# Designing a nanobody against a peptidase M15A C-terminal domain-containing protein

The target is a peptidase M15A C-terminal domain-containing protein from a marine sediment metagenome.

Target sequence: MTYLEFCLAIRELQMSARFSVTSWWRSPERNKKVGGVGNSWHLCGRGLDVIPDTDEDRAEILRLAPILDLEVINEGDHLHLEPKK

Starting nanobody, numbered sequentially like the target: QVQLVESGGGLVQPGGSLRLSCAASGSSFNALVQGWYRQAPGKQRELVAHITLLGRLIYADSVKGRFTISRDNAKNTVYLQMNSLKPEDTAVYYCNEVRFRRYGGKLLSDDDYDSWGQGTQVTVSS

A model of the two together, with the target as the first chain:
């Protein structure tokens, strides 16, 4: 999945689910400061951390992301979205 | 309520081609993803190909380069062109339409989330 394809997948997701982005692009310095891994998807702009507005929006993200070729990782207080392998 | 009708399945020799069609009836103004799944006997249903609202194409690795999904919005029809067919492509092929839960800011009912066709058999003779 290219950077442009990732952006389109996120656009498709936001058409049906409401969420706020808490992290997207990270500089290498910022990534190190927040404990990110050296090959983080955030370093190339294909990692996105979001907070759903409601439980229904969370459920919609979980339902649609795999269908849109995205992987969802629950990181406790937010969801992490990245390209599906 | 959207109803999906598949056609174009059948018996074909290895290396042959088939074109599946999925005609949608009813409103699909909130269709997000349209595509095809397949299920062989004793196996789980698996993704074959999707076409998304914004025109992204998603294929299973096993069909890349052999299958092509396309859409004709004027006819409310999605196509799957299957080339270089193999015995392992033998399955029931299901048309699927996934709809977004919100339209115009309004949350839709759970029964309107997605639709499945009844399936069409594809058999590749060994």

All structures and binding outcomes here are computational estimates, and none has been measured.

## Round 1: arginine 101 to lysine

The binder's Arg101, in CDR3, rests against target Glu60 and forms backbone hydrogen bonds with it and target Ser16. With lysine, predicted binding is essentially unchanged, so the starting design remains the current lead.

Lys101 keeps these contacts, suggesting that either long, positive side chain serves. Binder Arg102 loses both its salt bridge to target Asp57 and its proximity to the like-charged target Arg18.

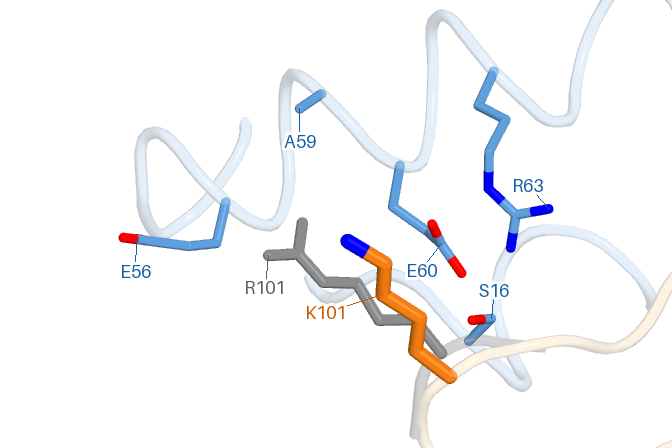
Arginine 101 to lysine near target Ser16 and Glu60, with the old side chain gray, the new one orange and target residues blue. These views use one predicted model apiece and draw its polar contacts as dashes; some don't hold up in repeat predictions, and the text doesn't count them.

## Round 2: tyrosine 113 to lysine

In CDR3, the binder's Tyr113 lies against target Arg63. The modelled interface scarcely changes, and lysine is not adopted.

Lys113 still touches Arg63, despite their shared positive charge. The aromatic ring appears dispensable here.

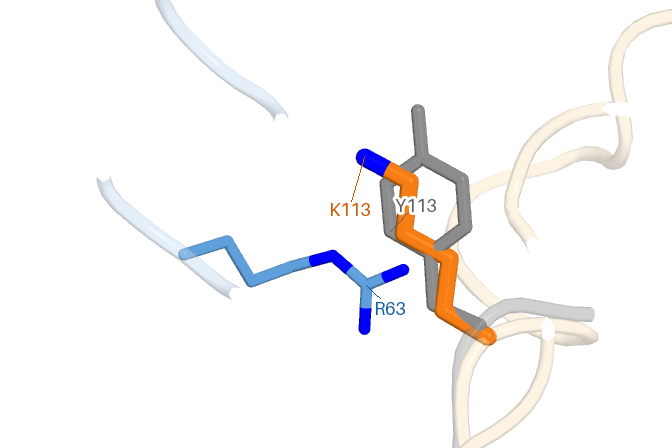
Tyrosine 113 to lysine beside target Arg63.

## Round 3: leucine 53 to isoleucine

Leu53, in the binder's CDR2, contacts target Met15. Predicted binding is improved, and this variant becomes the current lead.

Ile53 keeps that contact, while binder Phe100 gains one with Met15. Binder Arg56 shifts its packing from target Glu5 to Glu12, and binder Leu54 loses a backbone hydrogen bond to Glu12. Branching closer to the backbone may seat the loop better, though these mixed adjustments offer no clear explanation.

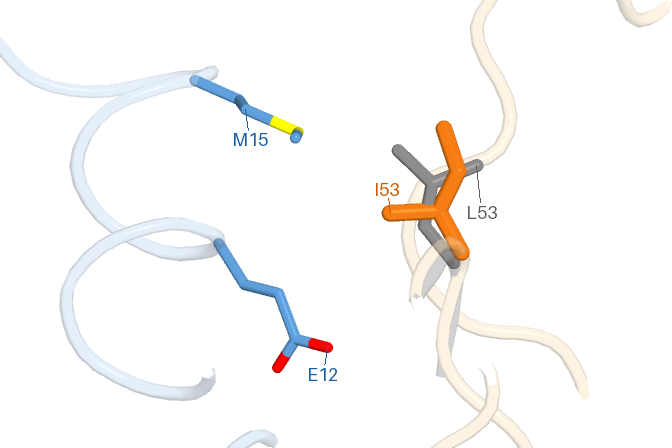
Leucine 53 to isoleucine near target Glu12 and Met15.

## Round 4: arginine 56 to lysine, arginine 99 to glutamine, phenylalanine 100 to leucine

The binder's Arg56, in CDR2, lies along target Leu8 and Ala9, forms a salt bridge with Glu12 and hydrogen-bonds to the Leu68 backbone. In CDR3, Arg99 grazes target Arg63 and Phe100 touches Met15. The modelled interface deteriorates sharply, and the changes are dropped.

No reliable pose emerges. Lysine may be unable to bridge Glu12 and Leu68 as arginine's broad guanidinium group does, but the other changes could also be responsible.

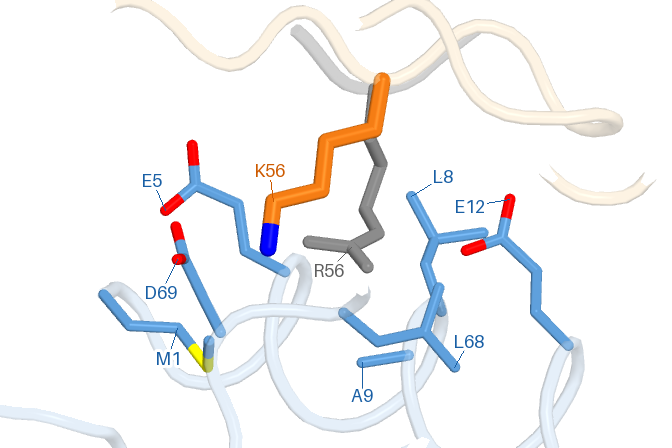
Arginine 56 to lysine near target Leu8, Glu12 and Leu68.

## Round 5: arginine 101 to glutamate

The binder's Arg101 contacts target Glu60 and makes a backbone hydrogen bond with target Ser16. Glutamate is predicted to destabilize the complex severely and is rejected.

The binder's placement becomes uncertain. Since lysine is tolerated here, the likely cause is repulsion between the new negative charge and Glu60.

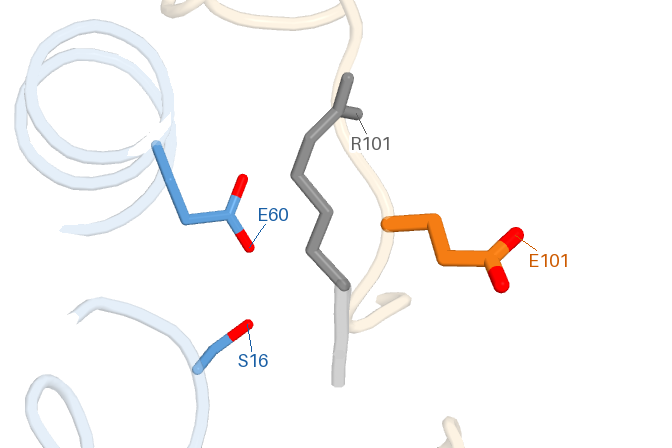
Arginine 101 to glutamate near target Ser16 and Glu60.

## Round 6: phenylalanine 29 to serine, arginine 56 to isoleucine, arginine 102 to glycine

The binder's Phe29, in CDR1, has no consistent target contact. Arg56 bridges target Glu12 and Leu68, while Arg102 pairs with target Asp57 near Arg18. Predicted binding is greatly reduced, so the current lead stands.

No dependable complex is modelled. Isoleucine cannot form a salt bridge and glycine may loosen CDR3, but these effects cannot be separated.

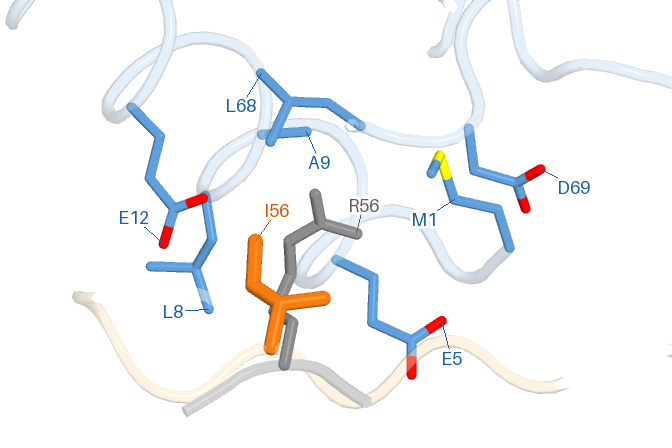
Arginine 56 to isoleucine near target Ala9, Glu12 and Leu68.

## Round 7: isoleucine 53 to leucine, leucine 54 to phenylalanine, arginine 102 to tyrosine

In the binder's CDR2, Ile53 touches target Met15, and Leu54 lies across target Arg11, Glu12 and Met15. Binder Arg102 pairs with target Asp57. The modelled interface deteriorates badly, and nothing is kept.

The pose is unresolved. Position 53 merely returns to its starting residue, so suspicion falls on the aromatic replacements. Phe54, for example, might crowd the target helix.

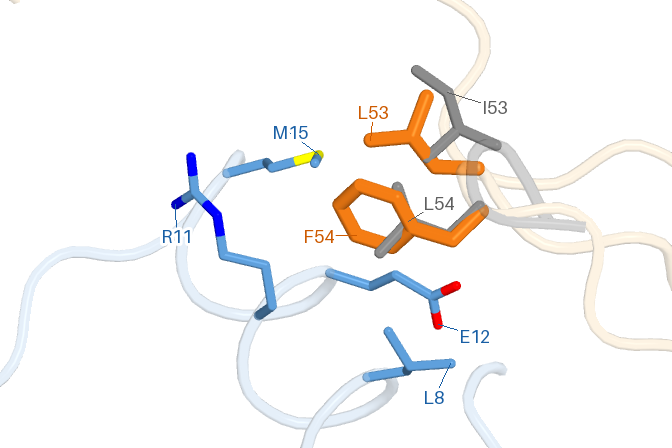
Leucine 54 to phenylalanine and isoleucine 53 to leucine near target Arg11, Glu12 and Met15.

## Round 8: valine 33 to isoleucine, threonine 52 to histidine, leucine 54 to glutamate

The binder's Val33, in CDR1, meets target Ile67. In CDR2, Thr52 hydrogen-bonds to target Glu12, which Leu54 also touches. This combination is predicted to destabilize the complex strongly and is discarded.

No convincing arrangement is found. Plausibly, histidine disrupts the hydrogen bond while Glu54 repels Glu12.

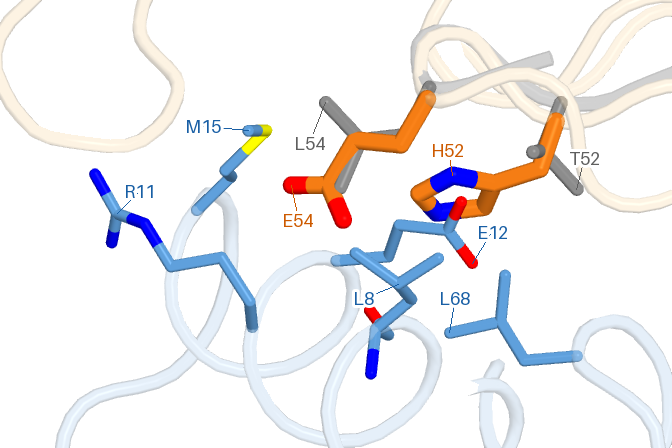
Threonine 52 to histidine and leucine 54 to glutamate around target Glu12.

## Round 9: isoleucine 53 to leucine, valine 98 to serine, leucine 107 to aspartate

Binder Ile53 contacts target Met15. In CDR3, Val98 lightly touches target Arg63, Leu64 and Ile67, and Leu107 brushes target Glu56. Predicted binding is much reduced, leaving the current lead in place.

Leu53 still meets Met15, but Ser98 only skims Ile67 and Asp107 makes no lasting contact. Beyond undoing round 3, the changes put a polar group by a hydrophobic patch and an acid near Glu56, either of which could be costly.

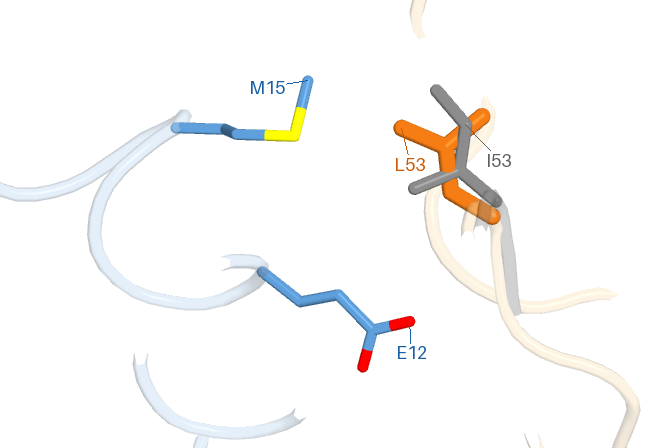
Isoleucine 53 to leucine beside target Glu12 and Met15.

## Round 10: leucine 32 to histidine, leucine 54 to glutamine, arginine 102 to glycine

The binder's Leu32, in CDR1, sits against target Glu12, Met15 and Leu64. Leu54 also covers Met15, and Arg102 pairs with target Asp57. The modelled interface deteriorates severely, and the variant is set aside.

Its binding mode is uncertain. Making both leucines polar probably spoils the hydrophobic cover over Met15, although glycine may contribute.

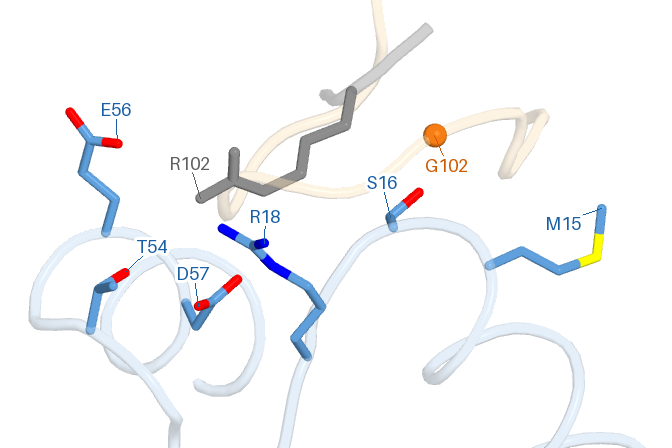
Arginine 102 to glycine near target Arg18 and Asp57.

## Round 11: histidine 50 to leucine, arginine 56 to methionine, tyrosine 113 to glutamate

His50, in the binder's CDR2, hydrogen-bonds to the backbone of target Ile67. Arg56 bridges target Glu12 and Leu68, and Tyr113 hydrogen-bonds to target Arg63. Predicted binding is sharply reduced, and none of the changes survives.

There is no trustworthy pose. Methionine is long like arginine but lacks its charge and hydrogen-bond donors, one possible cause among several.

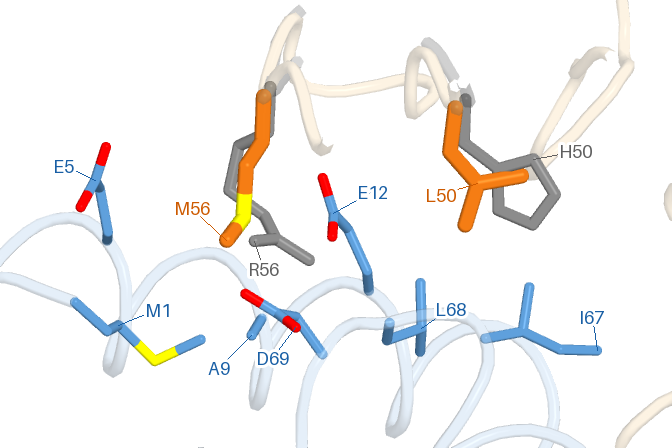
Arginine 56 to methionine and histidine 50 to leucine near target Glu12, Ile67 and Leu68.

## Round 12: histidine 50 to arginine, threonine 52 to isoleucine, isoleucine 58 to leucine

In the binder's CDR2, His50 and Thr52 hydrogen-bond to target Ile67 and Glu12 respectively, while Ile58 rests on target Leu68 and Asp69. Together the changes are predicted to destabilize the complex greatly, so the current lead is retained.

The partners find no well-defined fit. Isoleucine lacks the hydroxyl that threonine offers Glu12, and Arg50 may be too long for its space.

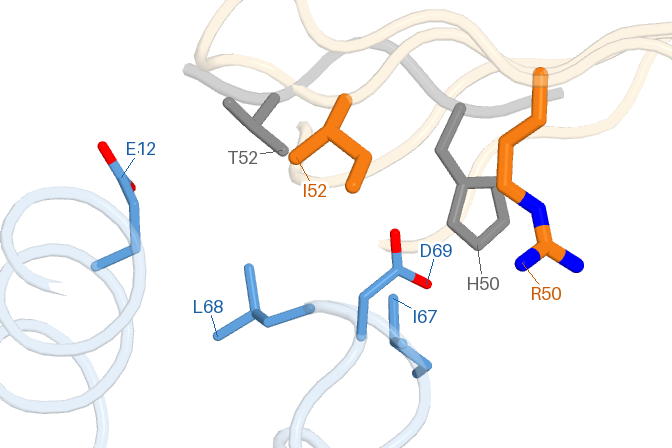
Threonine 52 to isoleucine and histidine 50 to arginine near target Glu12 and Ile67.

## Round 13: alanine 31 to proline, phenylalanine 100 to proline, arginine 102 to tyrosine

The binder's Ala31, in CDR1, makes no regular target contact. Phe100 touches target Met15, and Arg102 pairs with target Asp57 close to Arg18. The modelled interface improves, and all three changes enter the current lead.

Pro31 remains off the interface, and Pro100 meets target Ser16. Tyr102 lies against target Glu56 and Glu60, with a backbone hydrogen bond to Glu60. The prolines may stiffen their loops while tyrosine removes repulsion from Arg18. Tyr102 also appears in round 7, so its value evidently depends on the accompanying changes.

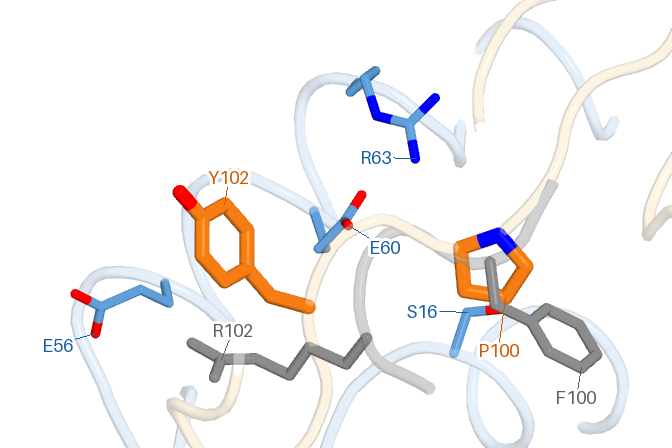
Arginine 102 to tyrosine and phenylalanine 100 to proline near target Ser16, Glu56 and Glu60.

## Round 14: histidine 50 to asparagine, arginine 101 to lysine, tyrosine 103 to alanine

Binder His50 hydrogen-bonds to the target Ile67 backbone, and Arg101 makes a backbone hydrogen bond with target Glu60. Tyr103, in CDR3, spreads over target Met15 through Arg18. Predicted binding is improved, making this variant the current lead.

Asn50 and Ala103 only graze Ile67 and Met15 respectively. However, Lys101 and Tyr102 both gain backbone hydrogen bonds with target Ser16. Removing the bulky Tyr103 may let CDR3 settle against the helix, though no change is isolated.

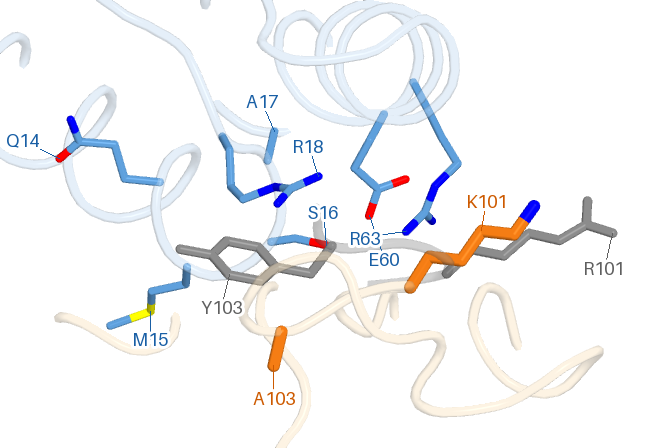
Arginine 101 to lysine and tyrosine 103 to alanine near target Met15, Ser16, Arg18 and Glu60.

## Round 15: leucine 32 to isoleucine, leucine 54 to lysine, glycine 105 to aspartate

Binder Leu32 contacts target Glu12, Met15, Leu64 and Leu68, while Leu54 covers target Leu8, Arg11, Glu12 and Met15. Gly105, in CDR3, brushes target Arg18. The modelled interface deteriorates markedly, and the changes are abandoned.

No credible pose remains. Lys54 could clash in charge with Arg11, and Ile32 may fit its site less well.

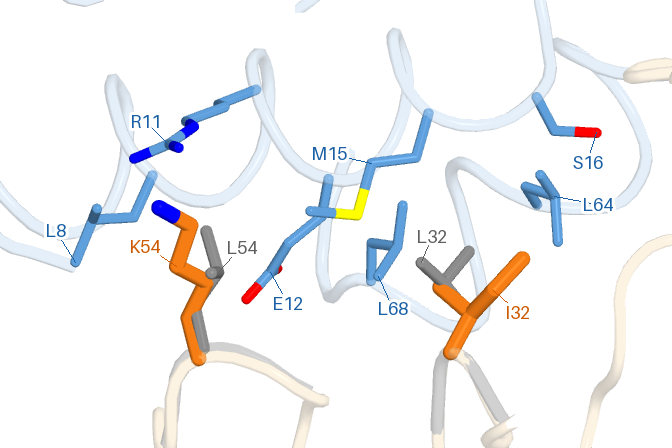
Leucine 54 to lysine and leucine 32 to isoleucine near target Arg11, Met15 and Leu64.

## Round 16: leucine 32 to phenylalanine

The binder's Leu32 spans helical target residues Glu12, Met15, Leu64 and Leu68. With phenylalanine, predicted binding is reduced, so leucine stays.

Phe32 keeps Met15 and Leu64 but gives up Glu12 and Leu68. It reaches target Ser16, which binder Pro100 no longer touches. Shape seems to matter here as well as hydrophobicity.

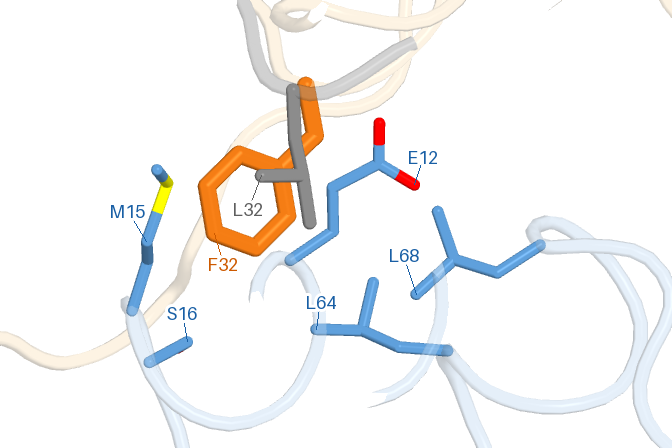
Leucine 32 to phenylalanine among target Glu12, Met15, Ser16, Leu64 and Leu68.

## Round 17: asparagine 50 to aspartate, valine 98 to threonine, alanine 103 to serine

Binder Val98 rests on target Ile67, which Asn50 lightly touches, and Ala103 skims target Met15. These changes are predicted to destabilize the complex heavily and are not kept.

The pose becomes unreliable. Sizes barely change, so added polarity beside hydrophobic target residues is a likely cause.

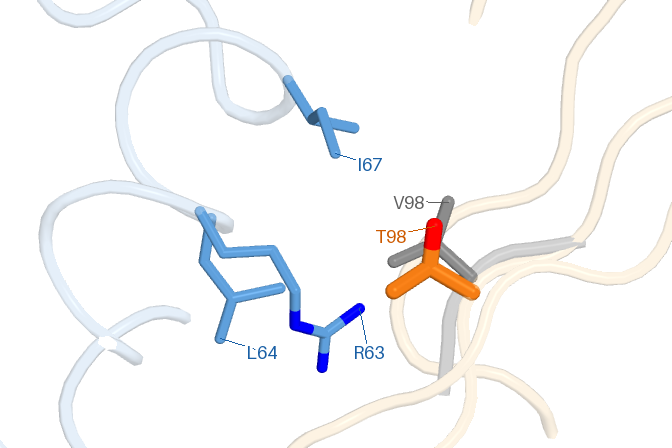
Valine 98 to threonine near target Arg63, Leu64 and Ile67.

## What the target wants from a binder

The best design comes from round 14, with a confidently modelled interface and predicted binding far better than at the start. It carries Pro31, Asn50, Ile53, Pro100, Lys101, Tyr102 and Ala103.

Final sequence: QVQLVESGGGLVQPGGSLRLSCAASGSSFNPLVQGWYRQAPGKQRELVANITILGRLIYADSVKGRFTISRDNAKNTVYLQMNSLKPEDTAVYYCNEVRPKYAGGKLLSDDDYDSWGQGTQVTVSS

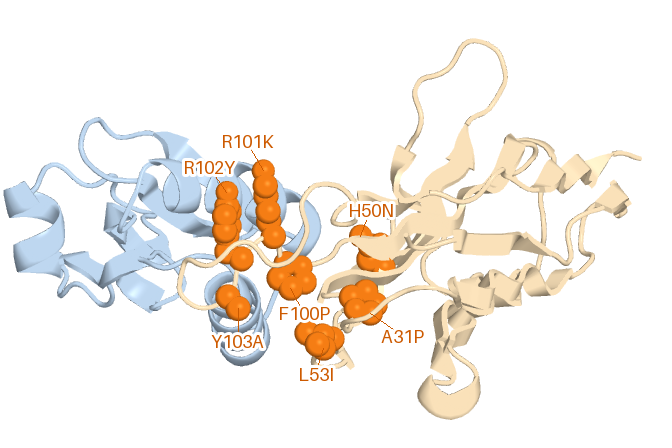
The final complex, with the target pale blue, the binder pale orange and side chains that differ from the start as orange spheres.

The predictions favor aliphatic binder side chains over the target's hydrophobic helical surface: Leu32 between Met15 and Leu64, Ile53 and Leu54 on Met15, Val33 and Val98 on Ile67, and Ile58 on Leu68. Target Glu12 appears best served by the binder's Thr52 hydroxyl and Arg56 salt bridge. In CDR3, they favor a positive residue at 101, with Pro100, Tyr102 and a small residue at 103 accompanying backbone hydrogen bonds to target Ser16 and Glu60.

The clearest things to avoid, each tested alone, are glutamate at binder position 101 and phenylalanine at 32. The predictions also disfavor replacing Thr52, Leu54 or Arg56, or making position 98 polar, although that evidence comes only from combined changes.